Biochemist: What surface of the target does this binder cover?

Structural biologist: A largely helical face of ribonuclease VapC from Pseudomonadota, where a hydrophobic patch is bordered by loops and several arginines. The binder, a 66-residue minibinder, lays its N-terminal loop across the patch and its second helix alongside. Every structure and every effect on binding here comes from computation, not experiment.

Biochemist: The target's sequence is MSYLLDANALIALGWPAHEHHERMIRWFRAHARHGWATTAFTQAAFVRVISQPAFSGRPVAVSDIAEVLLRNTAHPKHRMLPMDFGFEHVLGCCTGGLRGHRQVTDAWLLALAVRHGVRLVTFDSGIGQLFATPDERARYLHTPA

The starting binder, our first lead, is MPFFAYFFRSEEEIKKYLKYLKRKIEELIEEMRNGDDSDEKSKELRILAKIYKIYKKLYEEDKKND

Structure prediction before any mutation:
Amino acid sequence: MSYLLDANALIALGWPAHEHHERMIRWFRAHARHGWATTAFTQAAFVRVISQPAFSGRPVAVSDIAEVLLRNTAHPKHRMLPMDFGFEHVLGCCTGGLRGHRQVTDAWLLALAVRHGVRLVTFDSGIGQLFATPDERARYLHTPA
Amino acid sequence: MPFFAYFFRSEEEIKKYLKYLKRKIEELIEEMRNGDDSDEKSKELRILAKIYKIYKKLYEEDKKND
């Protein structure tokens, strides 16, 4: 069973001050051997969000954050998932409907999980509403303990 | 960058990180004792203490499994 980390899960894993850091570091130690993935969206978010002083609480150089990302994505079980599909596929994966503008990035990550047969790792309990059925949620979503 | 973690830290890397965290905590306490006290430093101290507790638990669990 392989995994895709959403942006917040990746940030939680890489930023020790994050409220979910312990949950993510324990998850990583238990599950990363099965494969874990990032994509252009989540890697960009990792660097951009942590570089913001409002998030990090102090200036952090983009080059330092990028170095951390590159070192951690060198992990032998890491892969980067290509975003080689269009919005028709994204909409097709949203069997429960795509209604809010705030759901668009989540829908795309969910479509990546469907395309590649992986589970999207997220703390967002609301993302499951994009699927019509519990079986789809169980197949494609994972919430760290 | 000691603040950023390798996602996959060995027992030795966790031990090194704990030493770093302890040193930073002691430095902050000394600065605050010497009158360089602020809400920002108090917040940083609480954050570092929280991180230290997380990694101390991980270290102790790894030693149990050895």

Is the binder weaker or stronger with its Phe4 changed to Trp?

Structural biologist: Much weaker, by prediction. In the binder's loop, Phe4 sits among the target's Trp15, Ile50, Val60, Ile65 and Val68. Trp keeps some of these and finds Pro16, but loses Ile50 and Ile65, suggesting that its larger ring cannot settle as deeply. Binder Met1 gains target Arg71, while binder Tyr55 loses its packing against target His21.

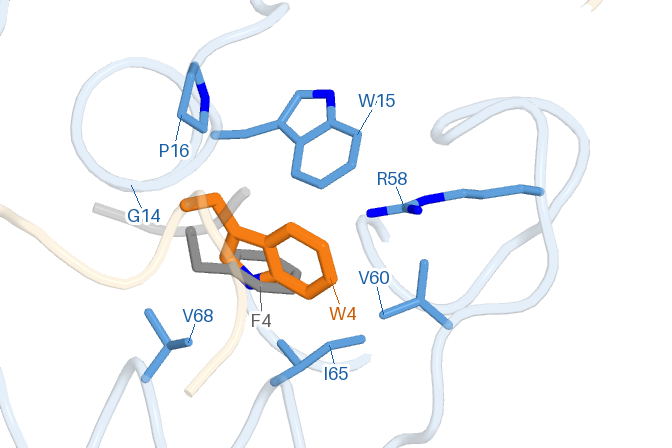
Phe4 to Trp near the target's Trp15, Val60, Ile65 and Val68, with the old side chain gray, the new one orange and target residues blue. Here and below, any dashes link polar atoms that lie close in one sampled model; only those that persist from model to model count as bonds in the text.

Biochemist: Does Met1 to Ile with Ile51 to Leu favour binding or disfavour it?

Structural biologist: The prediction disfavours it. Position 1 trades a faint contact with target Asp64 for one with Val68, and position 51 still meets target Pro16. Further along the second helix, Tyr55 and Leu58 lose their packing against the target's His21 and Ile25. The helix may sit less snugly, but I cannot say which change is responsible.

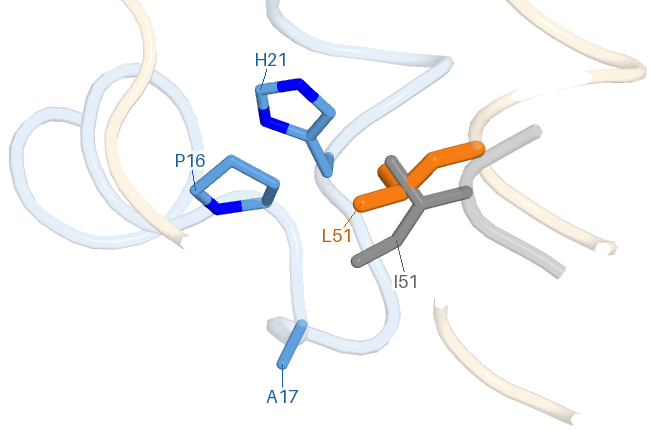
Ile51 to Leu beside the target's Pro16, Ala17 and His21.

Biochemist: Is the mutant with Tyr6 to Leu and Lys50 to Leu a better binder than the current lead?

Structural biologist: No, it is predicted to be far poorer, with no reliable placement on the target. In the lead, Tyr6 rests against target Arg71, and Lys50 only grazes target His18 and Glu19. Those modest contacts do not explain so large a loss.

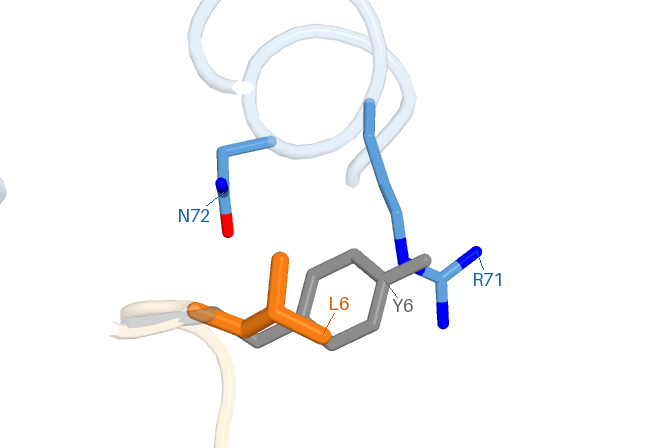
Tyr6 to Leu near the target's Arg71 and Asn72.

Biochemist: Which way does affinity move with Ala5 to Leu and Phe7 to Leu?

Structural biologist: Sharply downward in the model, and the pose becomes uncertain. In the lead, both backbones hydrogen-bond to target Asn72, and Phe7 fills a pocket lined by the target's Leu10, Leu13, Gly14, Phe28 and Trp36. Leucine might underfill that pocket or crowd position 5; the mutant cannot separate the two.

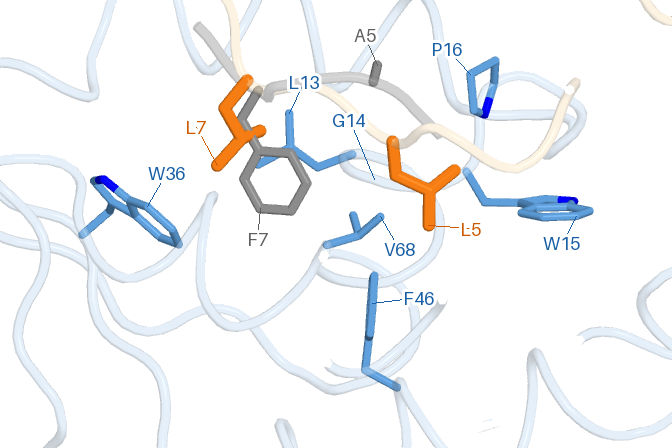
Phe7 to Leu and Ala5 to Leu, with the target's Leu13, Gly14, Trp15 and Trp36.

Biochemist: Weaker or stronger with Phe4 to Leu?

Structural biologist: Stronger, as computed, and this becomes the current lead. Leu4 keeps the target's Trp15, Ile50, Ile65 and Val68, exchanging Val60 for Asp64. Binder Met1 now settles against target Trp15, Arg58 and Val60. Taken with the Trp result, this suggests that a compact hydrophobic side chain fits here and leaves room for the N-terminus.

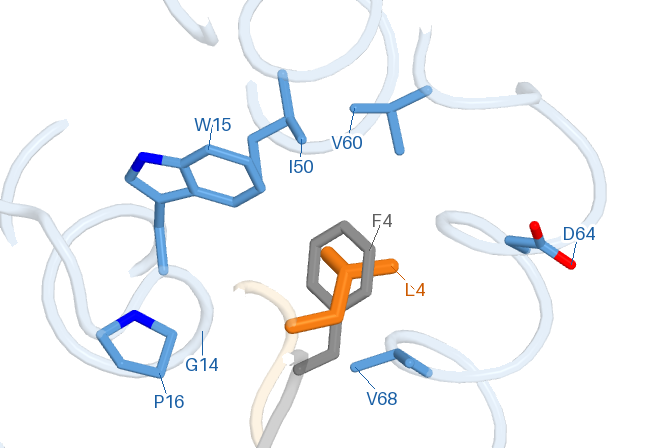
Phe4 to Leu among the target's Trp15, Ile50, Val60, Asp64 and Val68.

Biochemist: Does Tyr6 to Gln favour binding?

Structural biologist: It is predicted to disfavour it. Gln keeps contact with target Arg71 and adds a hydrogen bond to it, but gives up Val68. Binder Leu4 also loses target Ile50, and binder Phe8 loses Asn72 and His75. I infer that a hydrogen bond, which must compete with water, does not repay the looser packing along the loop.

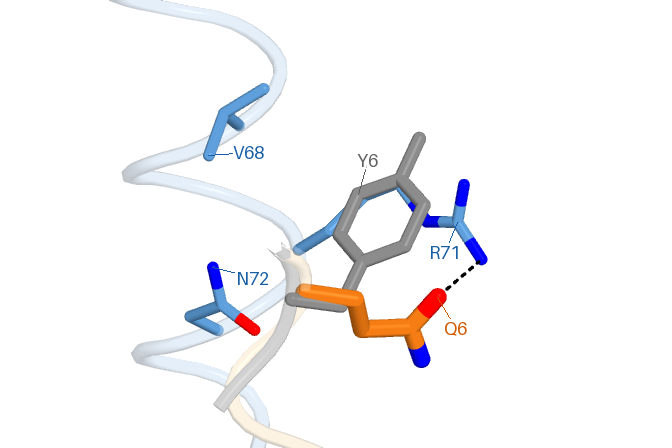
Tyr6 to Gln beside the target's Val68, Arg71 and Asn72.

Biochemist: Does Phe3 to Tyr with Ala5 to Gly make a better binder than the current lead?

Structural biologist: Yes, a better one by prediction, and both changes are carried forward. Tyr3 retains the target's Trp15 and Arg58 and adds Ala17. Gly5 sheds alanine's packing against target Gly14 and Pro16 but preserves the backbone hydrogen bonds to Gly14 and Asn72. Binder Leu4 swaps target Ile50 for Val60. Glycine may let the loop relax, or tyrosine may cover more surface; neither can take the credit alone.

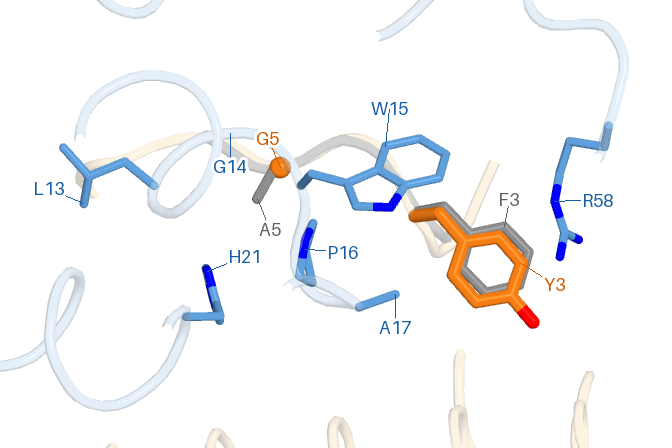
Ala5 to Gly and Phe3 to Tyr, with the target's Gly14, Trp15, Pro16, Ala17 and Arg58.

Biochemist: Where does affinity go with Glu13 to Val and Glu61 to Asp?

Structural biologist: Far downward, the calculation says. Glu13, in the binder's first helix, forms a salt bridge with target Arg71, whereas Val makes no lasting contact. Asp61 keeps the bridge to target Arg26. Binder Met1 also loses target Trp15 and Val60, and Leu4 loses Val60. The missing charge pair is a plausible cause, though it is not isolated.

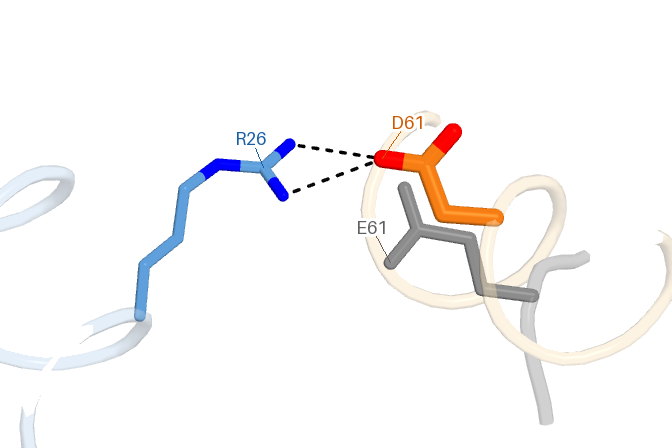
Glu61 to Asp beside the target's Arg26.

Biochemist: Weaker or stronger with Glu13 to Leu and Ile51 to Phe?

Structural biologist: Much weaker in the prediction, which finds no dependable pose. Leucine cannot replace the salt bridge to target Arg71, and phenylalanine may be too bulky where Ile51 meets target Pro16. Both mutants lacking Glu13 fare badly, which hints that it matters, but each has a second change.

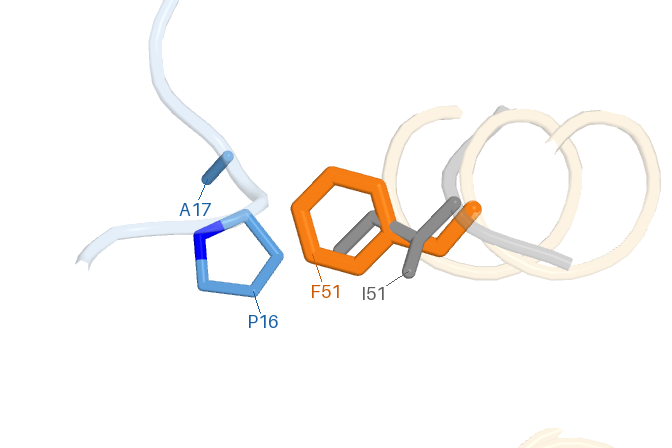
Ile51 to Phe, laid onto the earlier design's pose, near the target's Pro16 and Ala17.

Biochemist: Do Phe8 to Asp and Ile47 to Glu together favour binding or disfavour it?

Structural biologist: They favour it in the model, giving a new current lead. Asp8, in the loop, stays against the target's Phe28 and His75, drops Asn72 and gains a hydrogen bond to His75. Glu47, in the second helix, keeps target Ala17 and adds a salt bridge to Arg58, although binder Met1 loses target Trp15. Both acids find polar partners, which probably explains the gain, but their shares are unknown.

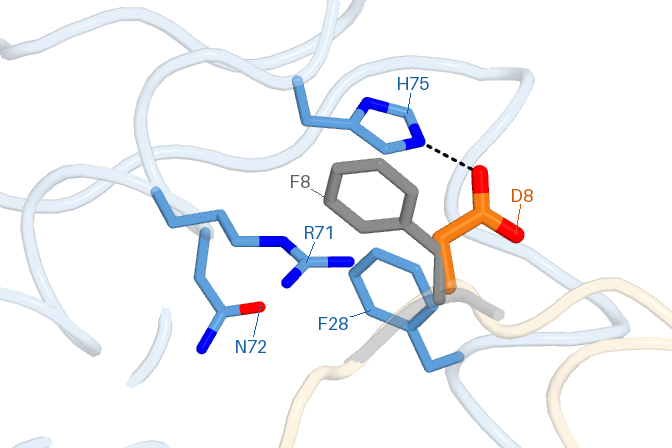
Phe8 to Asp near the target's Phe28, Arg71, Asn72 and His75.

Biochemist: Is the mutant with Tyr6 to Leu alone a better binder than the current lead?

Structural biologist: No, they are predicted to be on par, so the lead stays. Leu6 holds target Arg71 and loses Val68, while binder Leu4 regains target Ile50. The aromatic ring seems dispensable. That casts suspicion on Lys50 to Leu in the earlier pairing, though the background was different then.

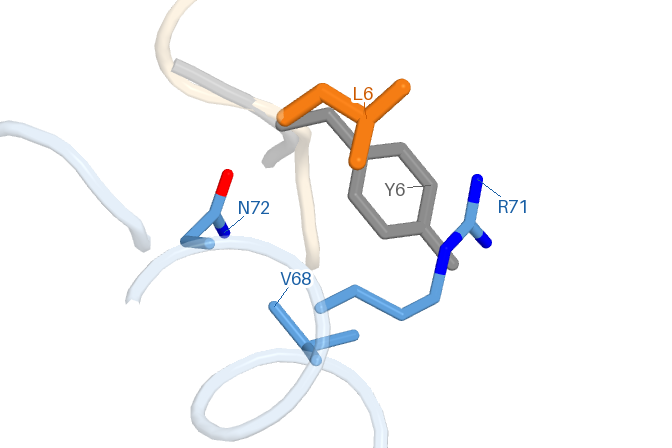
Tyr6 to Leu beside the target's Val68, Arg71 and Asn72.

Biochemist: Which way does affinity move with Tyr6 to Leu plus Glu44 to Ile?

Structural biologist: Its predicted value stays about where it is. Leu6 again keeps only target Arg71, and Ile44 merely brushes Arg58, where glutamate made a salt bridge. Binder Gly5 loses its hydrogen bond to target Gly14, while Met1 and Phe7 gain target Trp15 and Phe46, respectively. Those gains may compensate, or Glu47 may be partner enough for Arg58.

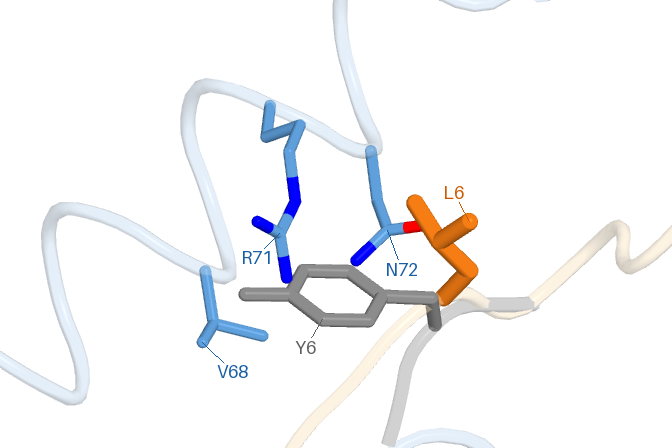
Tyr6 to Leu, with the target's Val68, Arg71 and Asn72.

Biochemist: Weaker or stronger with Tyr6 to Leu and Lys43 to Arg?

Structural biologist: Neither, by prediction. Leu6 behaves as before. Lys43 has no persistent contact with the target, and arginine only skims target Gly57, so the swap preserves the charge and adds little.

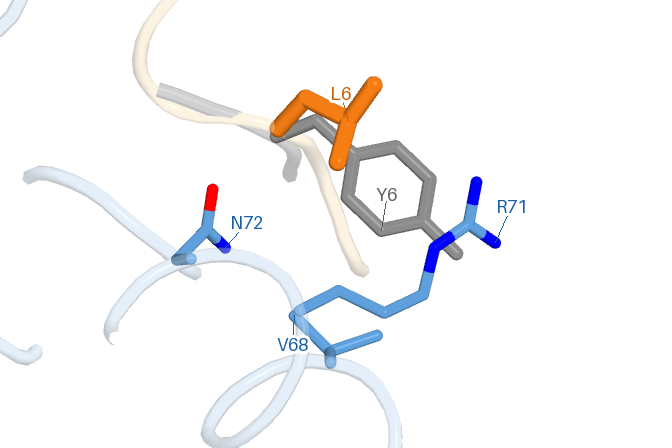
Tyr6 to Leu near the target's Val68, Arg71 and Asn72.

Biochemist: Does Tyr6 to Met with Ile51 to Met favour binding or disfavour it?

Structural biologist: Neither, it seems from the model. Met6 keeps target Arg71 and trades Val68 for Asn72. Met51 touches target Pro16 and Ala17 just as isoleucine does. A flexible hydrophobic chain appears adequate in both places.

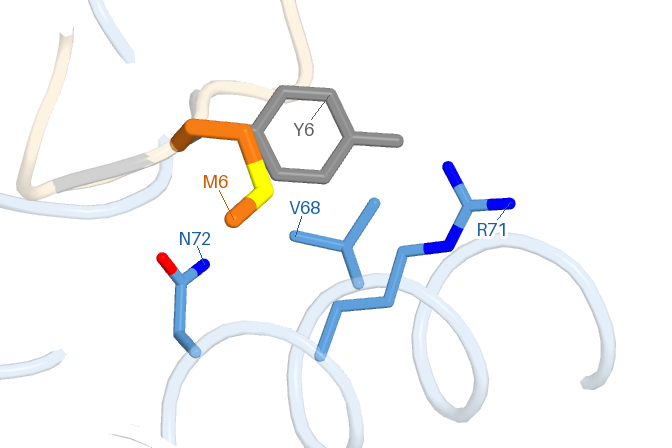
Tyr6 to Met beside the target's Val68, Arg71 and Asn72.

Biochemist: Does Glu27 to Lys give a better binder than the current lead?

Structural biologist: No, the two are computed to be about level. This position in the binder's first helix stays clear of the target with either residue, presumably why reversing its charge matters so little.

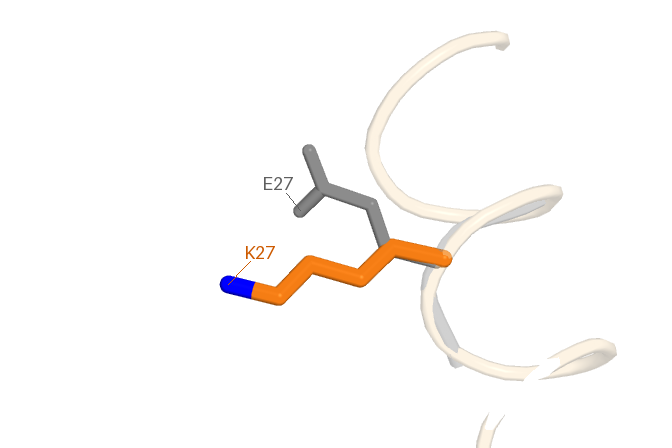
Glu27 to Lys, with no target residue close enough to be drawn.

Biochemist: Where does affinity go with Tyr6 to Ser and Phe7 to His?

Structural biologist: Steeply downward in the prediction, with no trustworthy pose. Serine offers little surface to target Val68 and Arg71, and histidine brings a polar ring to the greasy pocket around target Leu13, Phe28 and Trp36. Both replacements of Phe7 coincide with losing the pose, so I suspect that position, although neither comes alone.

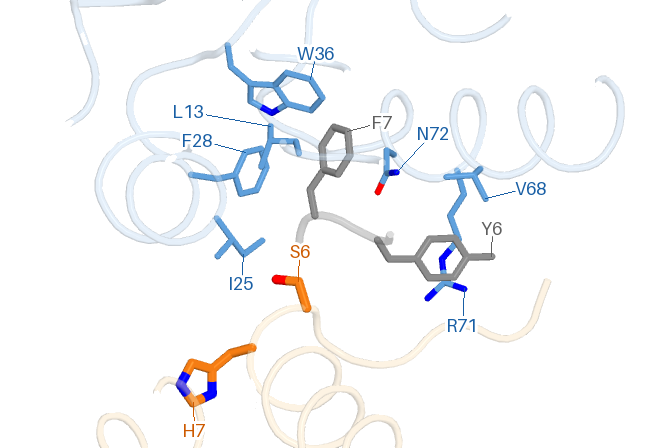
Phe7 to His and Tyr6 to Ser, laid onto the earlier design's pose, with the target's Leu13, Phe28, Trp36, Val68 and Arg71.

Biochemist: Weaker or stronger with Tyr3 to Ala and Leu4 to Lys?

Structural biologist: Far weaker, as modelled. Both positions let go of the target, abandoning the surface around its Trp15. Binder Met1 loses target Arg58, Gly5 its bond to Gly14, and Tyr6 its contact with Val68, though Phe7 gains Phe46. Removing a ring while putting a charge in a hydrophobic site probably peels away the start of the loop.

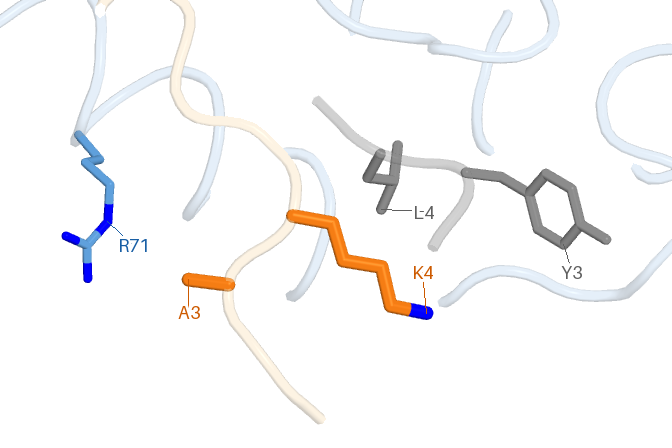
Leu4 to Lys and Tyr3 to Ala, with the old binder laid onto the new pose and the target's Arg71 drawn.

Biochemist: Does Tyr6 to Val with Lys57 to Asn favour binding or disfavour it?

Structural biologist: Neither, according to the prediction. Val6 still leans on target Arg71, without Val68. Lys57 forms a salt bridge with target Glu22 but also lies near the like-charged Arg26. Asparagine removes both the attraction and the repulsion, which may roughly cancel.

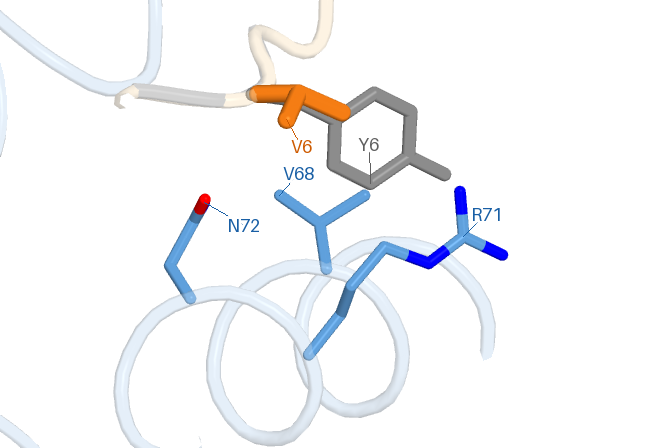
Tyr6 to Val beside the target's Val68, Arg71 and Asn72.

Biochemist: Is the mutant with Asp8 to His and Glu44 to Tyr a better binder than the current lead?

Structural biologist: No, it is predicted to be poorer. His8 loses target His75 and hardly reaches Phe28. Tyr44 lies against target Arg58 without a salt bridge, and binder Tyr6 loses target Val68. Since an earlier mutant tolerates losing Glu44, position 8 is the likelier cause, though tyrosine's bulk could contribute.

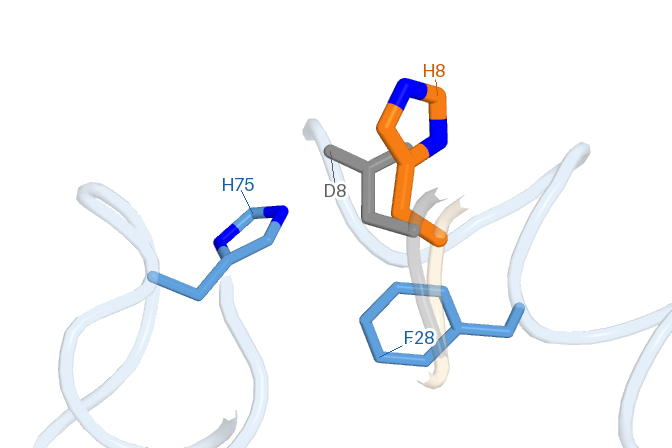
Asp8 to His near the target's Phe28 and His75.

Biochemist: Which design comes out best overall?

Structural biologist: The one carrying Phe3 to Tyr, Phe4 to Leu, Ala5 to Gly, Phe8 to Asp and Ile47 to Glu. It is predicted to bind far better than the start, with a confidently modelled interface.

Its sequence is MPYLGYFDRSEEEIKKYLKYLKRKIEELIEEMRNGDDSDEKSKELRELAKIYKIYKKLYEEDKKND

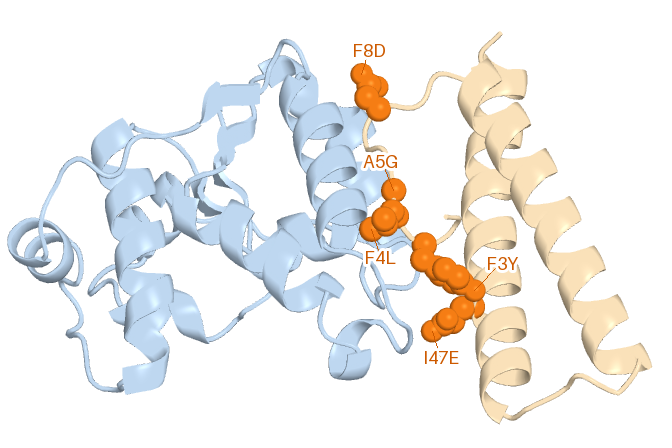
The whole final complex, with the target pale blue, the binder pale orange and the side chains that differ from the start as orange spheres.

Biochemist: So what does this target want from a binder?

Structural biologist: The predictions favour a closely fitted N-terminal loop. That means a compact hydrophobic residue at binder position 4, an aromatic at 3 against target Trp15, and Phe7 in the pocket by target Phe28 and Trp36. Position 5 does well small, with its backbone bonded to target Gly14 and Asn72. Position 6 accepts various hydrophobic side chains.

Around that core they favour acids: binder Asp8 at target His75, Glu47 at Arg58 and probably Glu13 at Arg71. The second helix lays Ile51, Tyr55 and Leu58 against target Pro16, His21 and Ile25, while its Glu61 and Asp62 pair with target Arg26 and Arg29.

They disfavour Trp at binder position 4 and Gln at 6. With less certainty, because the changes come in pairs, avoid a charge at 4, bulk at 5 or 51, and replacing Phe7 or Glu13.